# Shaping a nanobody to a HIT family protein

How can a binder satisfy charged, oily and polar groups all at once? This site on a HIT family protein from an unclassified Paenibacillus mixes glutamates, histidines and hydrophobic side chains with loop backbone that offers hydrogen bonds. Every structure and binding outcome here is a computed estimate, untested by experiment.

Target sequence: MKSIYNLINLKEIEMENCEYCNIILEHQKVLIENDHCKYLQLLKPEIEGSGIIIPKEHRETVFDLSEEEWNSTLSLLKEIKVILDRDIKPDGYNVGWNCGSVGGQHVFHAHMHVIPRF

Starting nanobody: EVQLVESGGGLVQAGDSLRLSCTASGRISSSSAIAWFRQAPGKEREFVSVIHLGDGYTDYADSVRGRFSISADSAKNTVYLQMNSLKPEDTAVYYCAVIGPDGFGGPDEPGYYAHWGQGTQVTVSS

Structure prediction before any mutation:
């Protein structure tokens, strides 16, 4: 039988190993943040200007976001669109969330993809 | 840039087993997704199996479920596809693929993956 201490330790280990809780500087940089969210721009993207918006708190999927985190996500998305429209002038975007392994999620810290299209 | 090399293909008889290997050059993220696809002559490339290195999730196409198994050896930077009870309809070029940092969509779709190997031929005679 696992103790409450063991459950707390598993959570802390999960957060320590999360690459969005612990930003890997070789892969991405925090370009902008607000009260509840960060925008990470990929340094070596397959598609120019690709990045993600993440909550600062470790949430598994978009369904776990608070209302404040949702509002912060929208605000940051609007700021990012202005920057990307100015800097790389895409013709459009894919914006969305992969949720759960079957849905294509492979990092279990909620992240909204922001993918410019040309 | 990651490069992928498949090996282990060949000619076998129906009912035989075969193990394919996909070895990556360069670092693969511990949270990456790696898949096998196959393409028979005159057909579209079809999903076979996927493994997520981070959480251990695996999935299989219905046509191979129960006969194929996917696994990974991170020390060798290699993913394996163990193919048992092979059938002539398994004849195809088998490709491995890895998700790029901006992978979006379903893991059973080719567009989800950024980097592809050159393929290894598997031929199953009746």
């Amino acid at each position: 039988m696992k103790s409450i201490y063991n459950l707390i330790n598993l959570k802390e280990i999960e957060m320590e190993n999360c690459e969005y809780c612990n930003i890997i500087l070789e892969h991405q940089k925090v370009l902008i943040e607000n009260d509840h969210c960060k925008y990470l721009q990929l340094l070596k993207p397959e598609i120019e200007g690709s990045g993600i918006i993440i909550p600062k708190e470790h949430r598994e999927t978009v369904f776990d976001l608070s209302e404040e985190e949702w509002n912060s996500t929208l605000s940051l998305l609007k700021e990012i669109k202005v920057i990307l429209d100015r800097d790389i002038k895409p013709d459009g975007y894919n914006v969305g969330w992969n949720c759960g392994s079957v849905g294509g999620q492979h990092v279990f810290h909620a992240h909204m993809h922001v993918i410019p299209r040309f | 840039e990651v490069q992928l090399v498949e090996s282990g293909g060949g000619l076998v008889q129906a009912g035989d087993s075969l193990r394919l290997s996909c070895t990556a050059s360069g670092r693969i993220s511990s949270s990456s997704a790696i898949a096998w696809f196959r393409q028979a002559p005159g057909k579209e490339r079809e999903f076979v199996s996927v493994i997520h290195l981070g959480d251990g999730y695996t999935d299989y196409a219905d046509s191979v479920r129960g006969r194929f198994s996917i696994s990974a050896d991170s020390a060798k930077n290699t993913v394996y596809l163990q193919m048992n009870s092979l059938k002539p309809e398994d004849t195809a070029v088998y490709y491995c693929a890895v998700i790029g940092p901006d992978g979006f969509g379903g893991p059973d779709e080719p567009g989800y993956y950024a980097h592809w190997g050159q393929g290894t031929q598997v031929t199953v005679s009746s």

Numbering runs sequentially along each chain, without an antibody scheme. Each candidate mutates the template, the best nanobody so far, in its binding loops (CDR1, CDR2 and CDR3).

## 1. Positions 99, 101 and 102

What happens with Ile99 to Thr, Pro101 to Ile and Asp102 to Pro in CDR3?

Result: The candidate ranks worse, with no reliable pose. In the template, Ile99 and Pro101 touch the target's His106 and Leu42, respectively, while Asp102 hydrogen-bonds to target Ser50 and the Glu46 and Ile47 backbone. Proline cannot make those bonds, which may contribute.

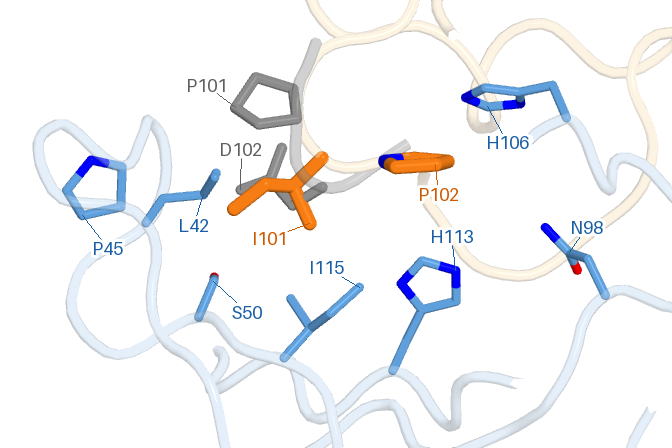
Asp102 to Pro and Pro101 to Ile near target Leu42 and Ser50, with old side chains gray, new ones orange and target residues blue. In every panel, a dashed line is a polar contact in that particular model; the description keeps to bonds found in a majority of the models.

## 2. Positions 52 and 114

How do His52 to Gln (CDR2) and Ala114 to Asn (CDR3) fare?

Result: The predicted effect is negative, and the binding arrangement is uncertain. His52 normally rests against target Ser101 and His106 and bonds to the Gln105 backbone; Ala114 touches target Glu46. Losing a flat ring may matter, but neither mutation is isolated.

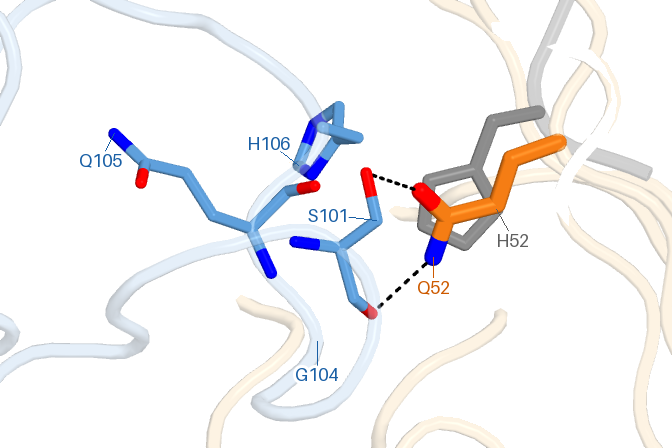
His52 to Gln beside target Ser101, Gln105 and His106.

## 3. Positions 102 and 105

What follows from Asp102 to Asn and Gly105 to Arg in CDR3?

Result: This pair ranks worse and yields no dependable pose. The template's Gly105 bonds through its backbone to target Asn98, an approach that arginine might crowd. Asn102 removes a charge beside target Glu46 and Ser50.

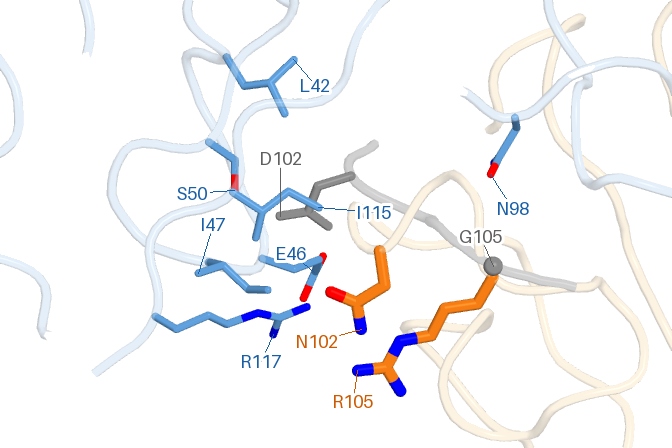
Asp102 to Asn and Gly105 to Arg, laid onto the template's pose, near target Glu46, Ser50 and Asn98.

## 4. Positions 52 and 115

What do His52 to Phe (CDR2) and His115 to Tyr (CDR3) bring?

Result: The modelled interface improves, making this the template. Phe52 gives up the bond to target Gln105 but keeps Ser101 and His106 and adds Gly104. Position 115 loses its bond to target Glu46, and the binder's Asp102 moves near that like charge. Broader ring packing plausibly outweighs these costs.

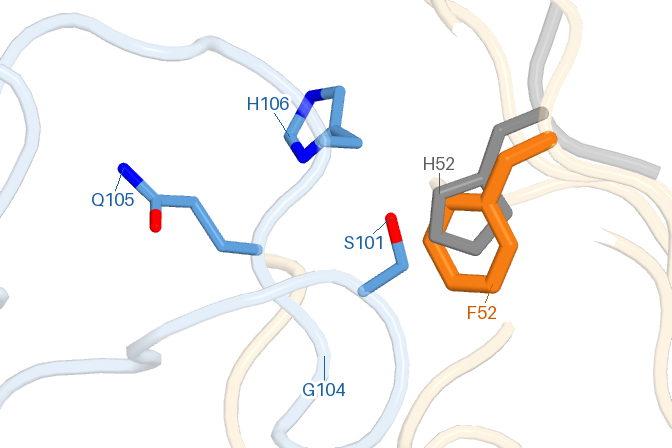
His52 to Phe against target Ser101, Gly104 and His106.

## 5. Positions 55 and 101

How does the candidate with Asp55 to Asn (CDR2) and Pro101 to Tyr (CDR3) rank?

Result: It ranks better, and both mutations carry forward. Asn55 keeps the bond to target Ser101 and adds packing on Phe108. Tyr101 retains target Leu42, and its backbone, now able to donate a hydrogen bond, bonds to Glu46. The binder's Tyr115 also engages Glu46, while Asp102 lets go of it.

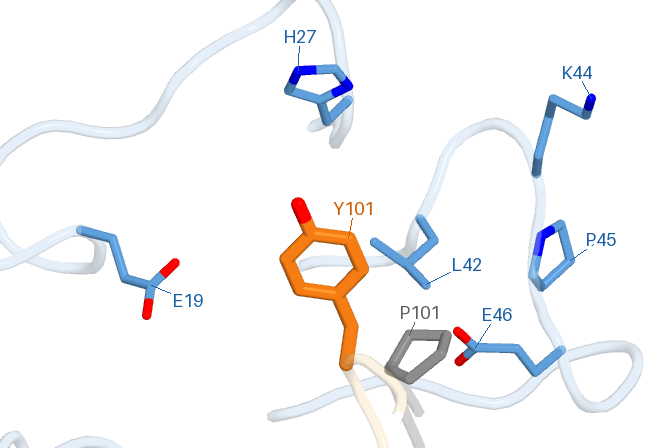
Pro101 to Tyr near target Leu42 and Glu46.

## 6. Positions 30 and 54

What comes of Ser30 to Arg (CDR1) and Gly54 to Leu (CDR2)?

Result: The predicted effect is positive, so both join the template. Neither original residue has a steady partner. Arg30 only grazes target Asn17, but Leu54 meets target Phe108, a hydrophobic match that may explain the gain.

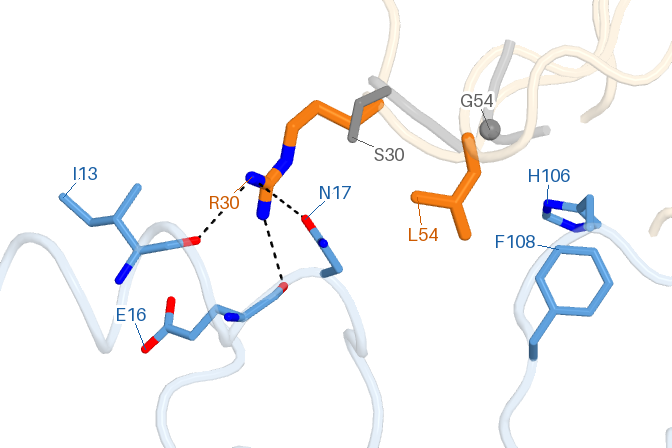
Ser30 to Arg and Gly54 to Leu near target Asn17 and Phe108.

## 7. Positions 54 and 101

What about Leu54 to Gly (CDR2) with Tyr101 to Glu (CDR3)?

Result: The modelled interface deteriorates. Gly54 loses target Phe108. Glu101 keeps target Leu42 and the bond to Glu46, but loses Ile52 and brings negative charge near an acid. Either mutation could be responsible.

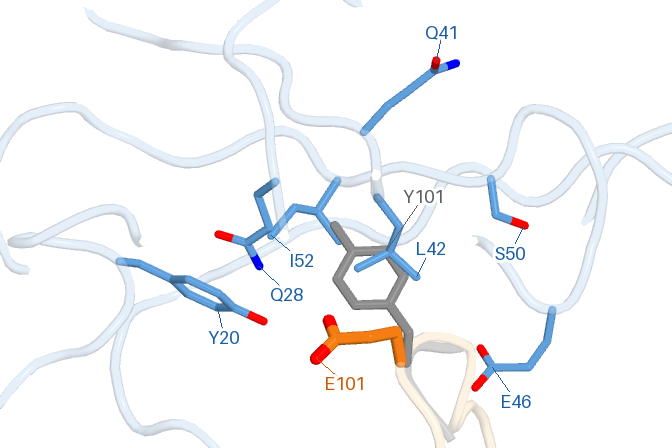
Tyr101 to Glu near target Leu42, Glu46 and Ile52.

## 8. Positions 103 and 105

What is the effect of Gly103 to Gln and Gly105 to Tyr in CDR3?

Result: The candidate ranks far worse, without a trustworthy pose. Both template glycines make backbone bonds to target Asn98. Side chains probably obstruct that approach or disfavor the loop's shape.

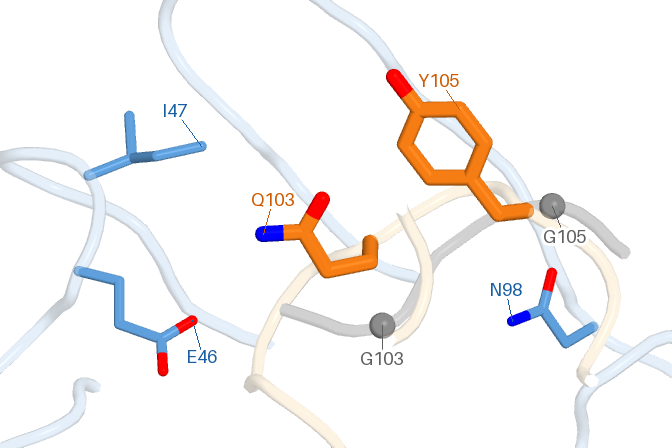
Gly103 to Gln and Gly105 to Tyr near target Asn98.

## 9. Positions 102 and 104

How do Asp102 to Asn and Phe104 to Tyr in CDR3 compare?

Result: The ranking is essentially unchanged, and the template stays. Asn102 keeps the bond to target Ser50, trades Ile47 for Ile115 and removes the like charge near Glu46. Tyr104 preserves packing on target Asn94, Gly96, His113 and Ile115. This tolerance casts suspicion on Arg105 in candidate 3.

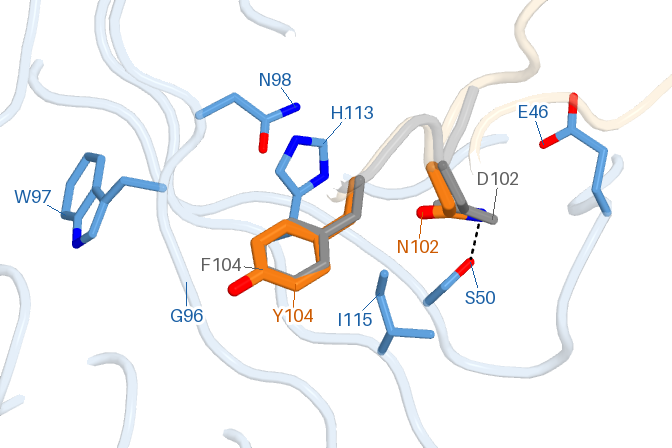
Phe104 to Tyr and Asp102 to Asn near target Ser50, Gly96, His113 and Ile115.

## 10. Positions 28, 99 and 115

What happens with Ile28 to Thr (CDR1) plus Ile99 to Ala and Tyr115 to His (CDR3)?

Result: The modelled interface improves greatly, giving a new template. Thr28 gains only a faint touch on target Lys44, Ala99 leaves His106 and brushes Glu46, and His115 keeps the Glu46 bond. Nearby, the binder's Arg27 forms a salt bridge with Glu46, and Ser29 contacts Glu46 and bonds to the Lys44 backbone, although Ser31 loses its bonds. The gain may come from CDR1 resettling; no single mutation can be credited.

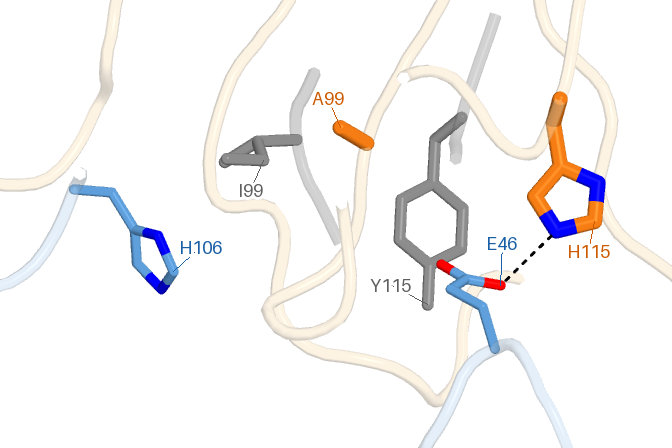
Tyr115 to His and Ile99 to Ala near target Glu46 and His106.

## 11. Positions 57 and 112

How do Tyr57 to Gly (CDR2) and Tyr112 to Met (CDR3) perform?

Result: Their predicted effect is negative. Gly57 loses target Ser101. Met112, lacking a hydroxyl, forfeits the bond to the target's Gly104 backbone and most of the packing there. The binder's Pro107 also leaves Gly104, suggesting a looser grip on this loop.

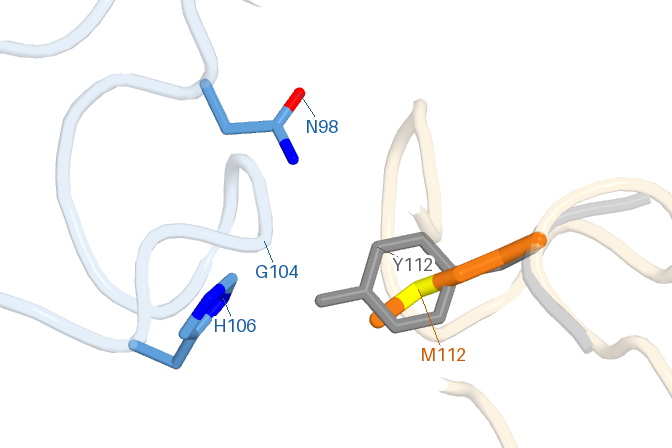
Tyr112 to Met beside target Gly104.

## 12. Positions 28 and 101

What do Thr28 to Asn (CDR1) and Tyr101 to Arg (CDR3) do?

Result: This candidate ranks worse. Asn28 loses the faint touch on target Lys44. Tyr101, which now lies on target His106 and Val107, gives way to an arginine reaching Glu19, His27 and Leu42. Its salt bridge with Glu19 replaces one from the binder's Arg30, and Ser29 detaches, so the new contacts appear to displace existing ones.

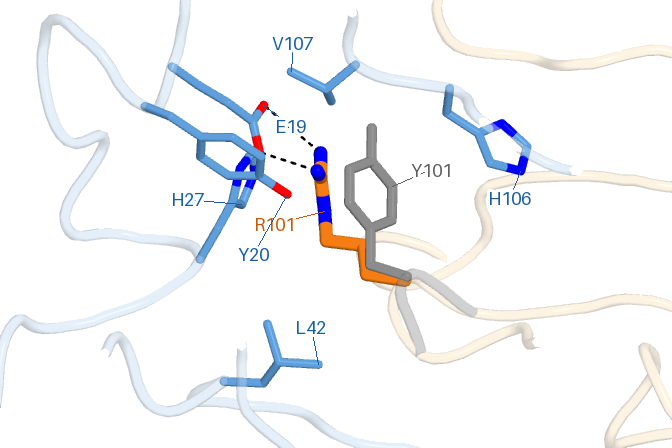
Tyr101 to Arg among target Glu19, His27, Leu42 and His106.

## 13. Positions 29, 101 and 102

What follows from Ser29 to Thr (CDR1) with Tyr101 to Trp and Asp102 to Pro (CDR3)?

Result: The predicted effect is strongly negative, with no credible pose. Added bulk could disturb Ser29's fit at target Lys44 and Tyr101's at His106. Proline again removes position 102's capacity to bond with target Ser50, though it is never tested alone.

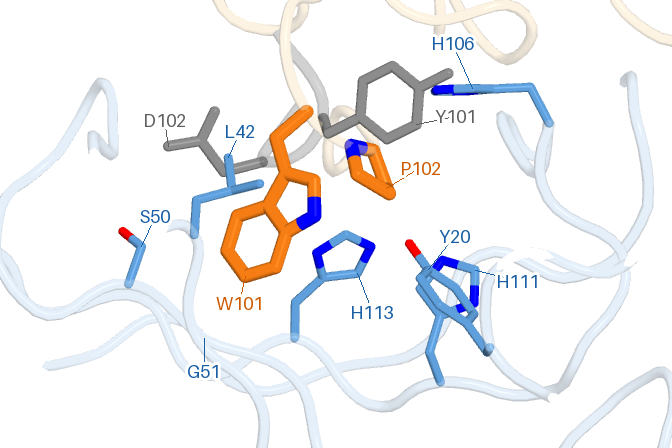
Tyr101 to Trp and Asp102 to Pro near target Leu42, Ser50 and His106.

## 14. Positions 55 and 101

How do Asn55 to Tyr (CDR2) and Tyr101 to Gly (CDR3) fare?

Result: The modelled interface deteriorates sharply. Tyr55 turns a light touch on target Phe108 into packing, but Gly101 leaves Val107 and only skims His106. The binder's Arg27 and Ser29 lose their partners too. Removing the ring at 101 may unsettle neighboring contacts.

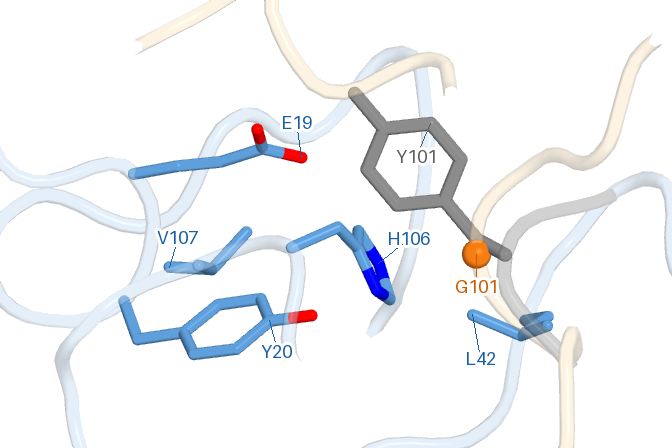
Tyr101 to Gly near target His106 and Val107.

## 15. Positions 29, 101 and 103

What about Ser29 to Leu (CDR1) with Tyr101 to His and Gly103 to Val (CDR3)?

Result: The combination ranks far worse and has no reliable pose. Leu29 lacks serine's hydroxyl for bonding near target Lys44, His101 offers His106 a smaller ring, and branched Val103 may hinder backbone bonding to Asn98. Their contributions cannot be separated.

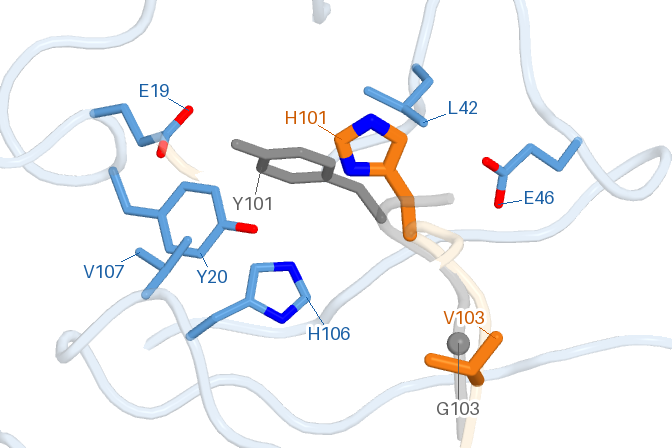
Tyr101 to His and Gly103 to Val near target Glu46, His106 and Val107.

## 16. Positions 104 and 112

What comes of Phe104 to Leu and Tyr112 to His in CDR3?

Result: The predicted effect is markedly negative. Leu104 keeps most partners but loses target Val95. His112 swaps the bond to target Gly104 for one to His106, and the binder's Arg27 and Ser29 leave Glu46. These shifts only partly explain so large a decline.

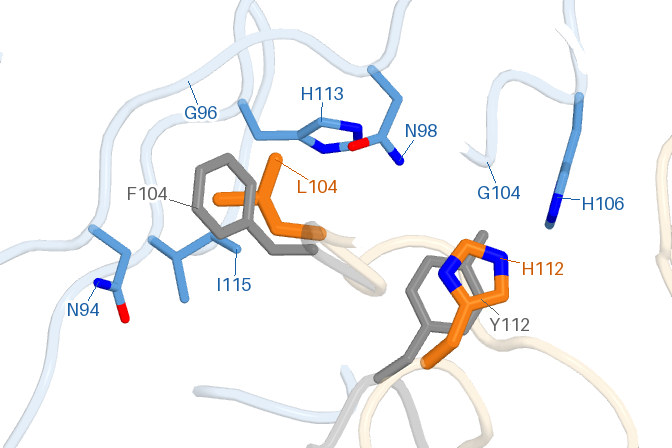
Phe104 to Leu and Tyr112 to His near target Gly96, Gly104, His106 and Ile115.

## What this target wants

Candidate 10 is the best overall, ranking far better than the start, with a confidently predicted interface. It carries Thr28, Arg30, Phe52, Leu54, Asn55, Ala99 and Tyr101.

Final nanobody: EVQLVESGGGLVQAGDSLRLSCTASGRTSRSSAIAWFRQAPGKEREFVSVIFLLNGYTDYADSVRGRFSISADSAKNTVYLQMNSLKPEDTAVYYCAVAGYDGFGGPDEPGYYAHWGQGTQVTVSS

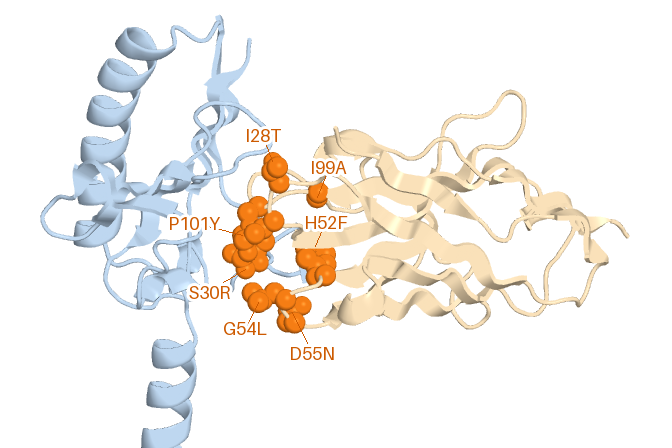
The final complex, with the target pale blue, the binder pale orange and side chains differing from the start as orange spheres.

The predictions favor a CDR3 with an aromatic residue at 104 against the target's strands, glycines at 103 and 105 bonding to target Asn98, and Asp or possibly Asn at 102 for target Ser50. Binder rings at 52, 57, 101 and 112 cover the target's Ser101 to Val107 stretch, with Tyr112 also bonding to its backbone.

The target's acids suit positive or polar partners: Arg27, Ser29 and His115 for Glu46, and Arg30 for Glu19. Leu54 is retained, although its Phe108 contact is not among the final steady ones.

Because mutations come in groups, the warnings are inferences. The predictions argue against proline at 102, side chains at 103 or 105, replacing Tyr101 or Tyr112, and new contacts that cost CDR1 its hold on the target's glutamates.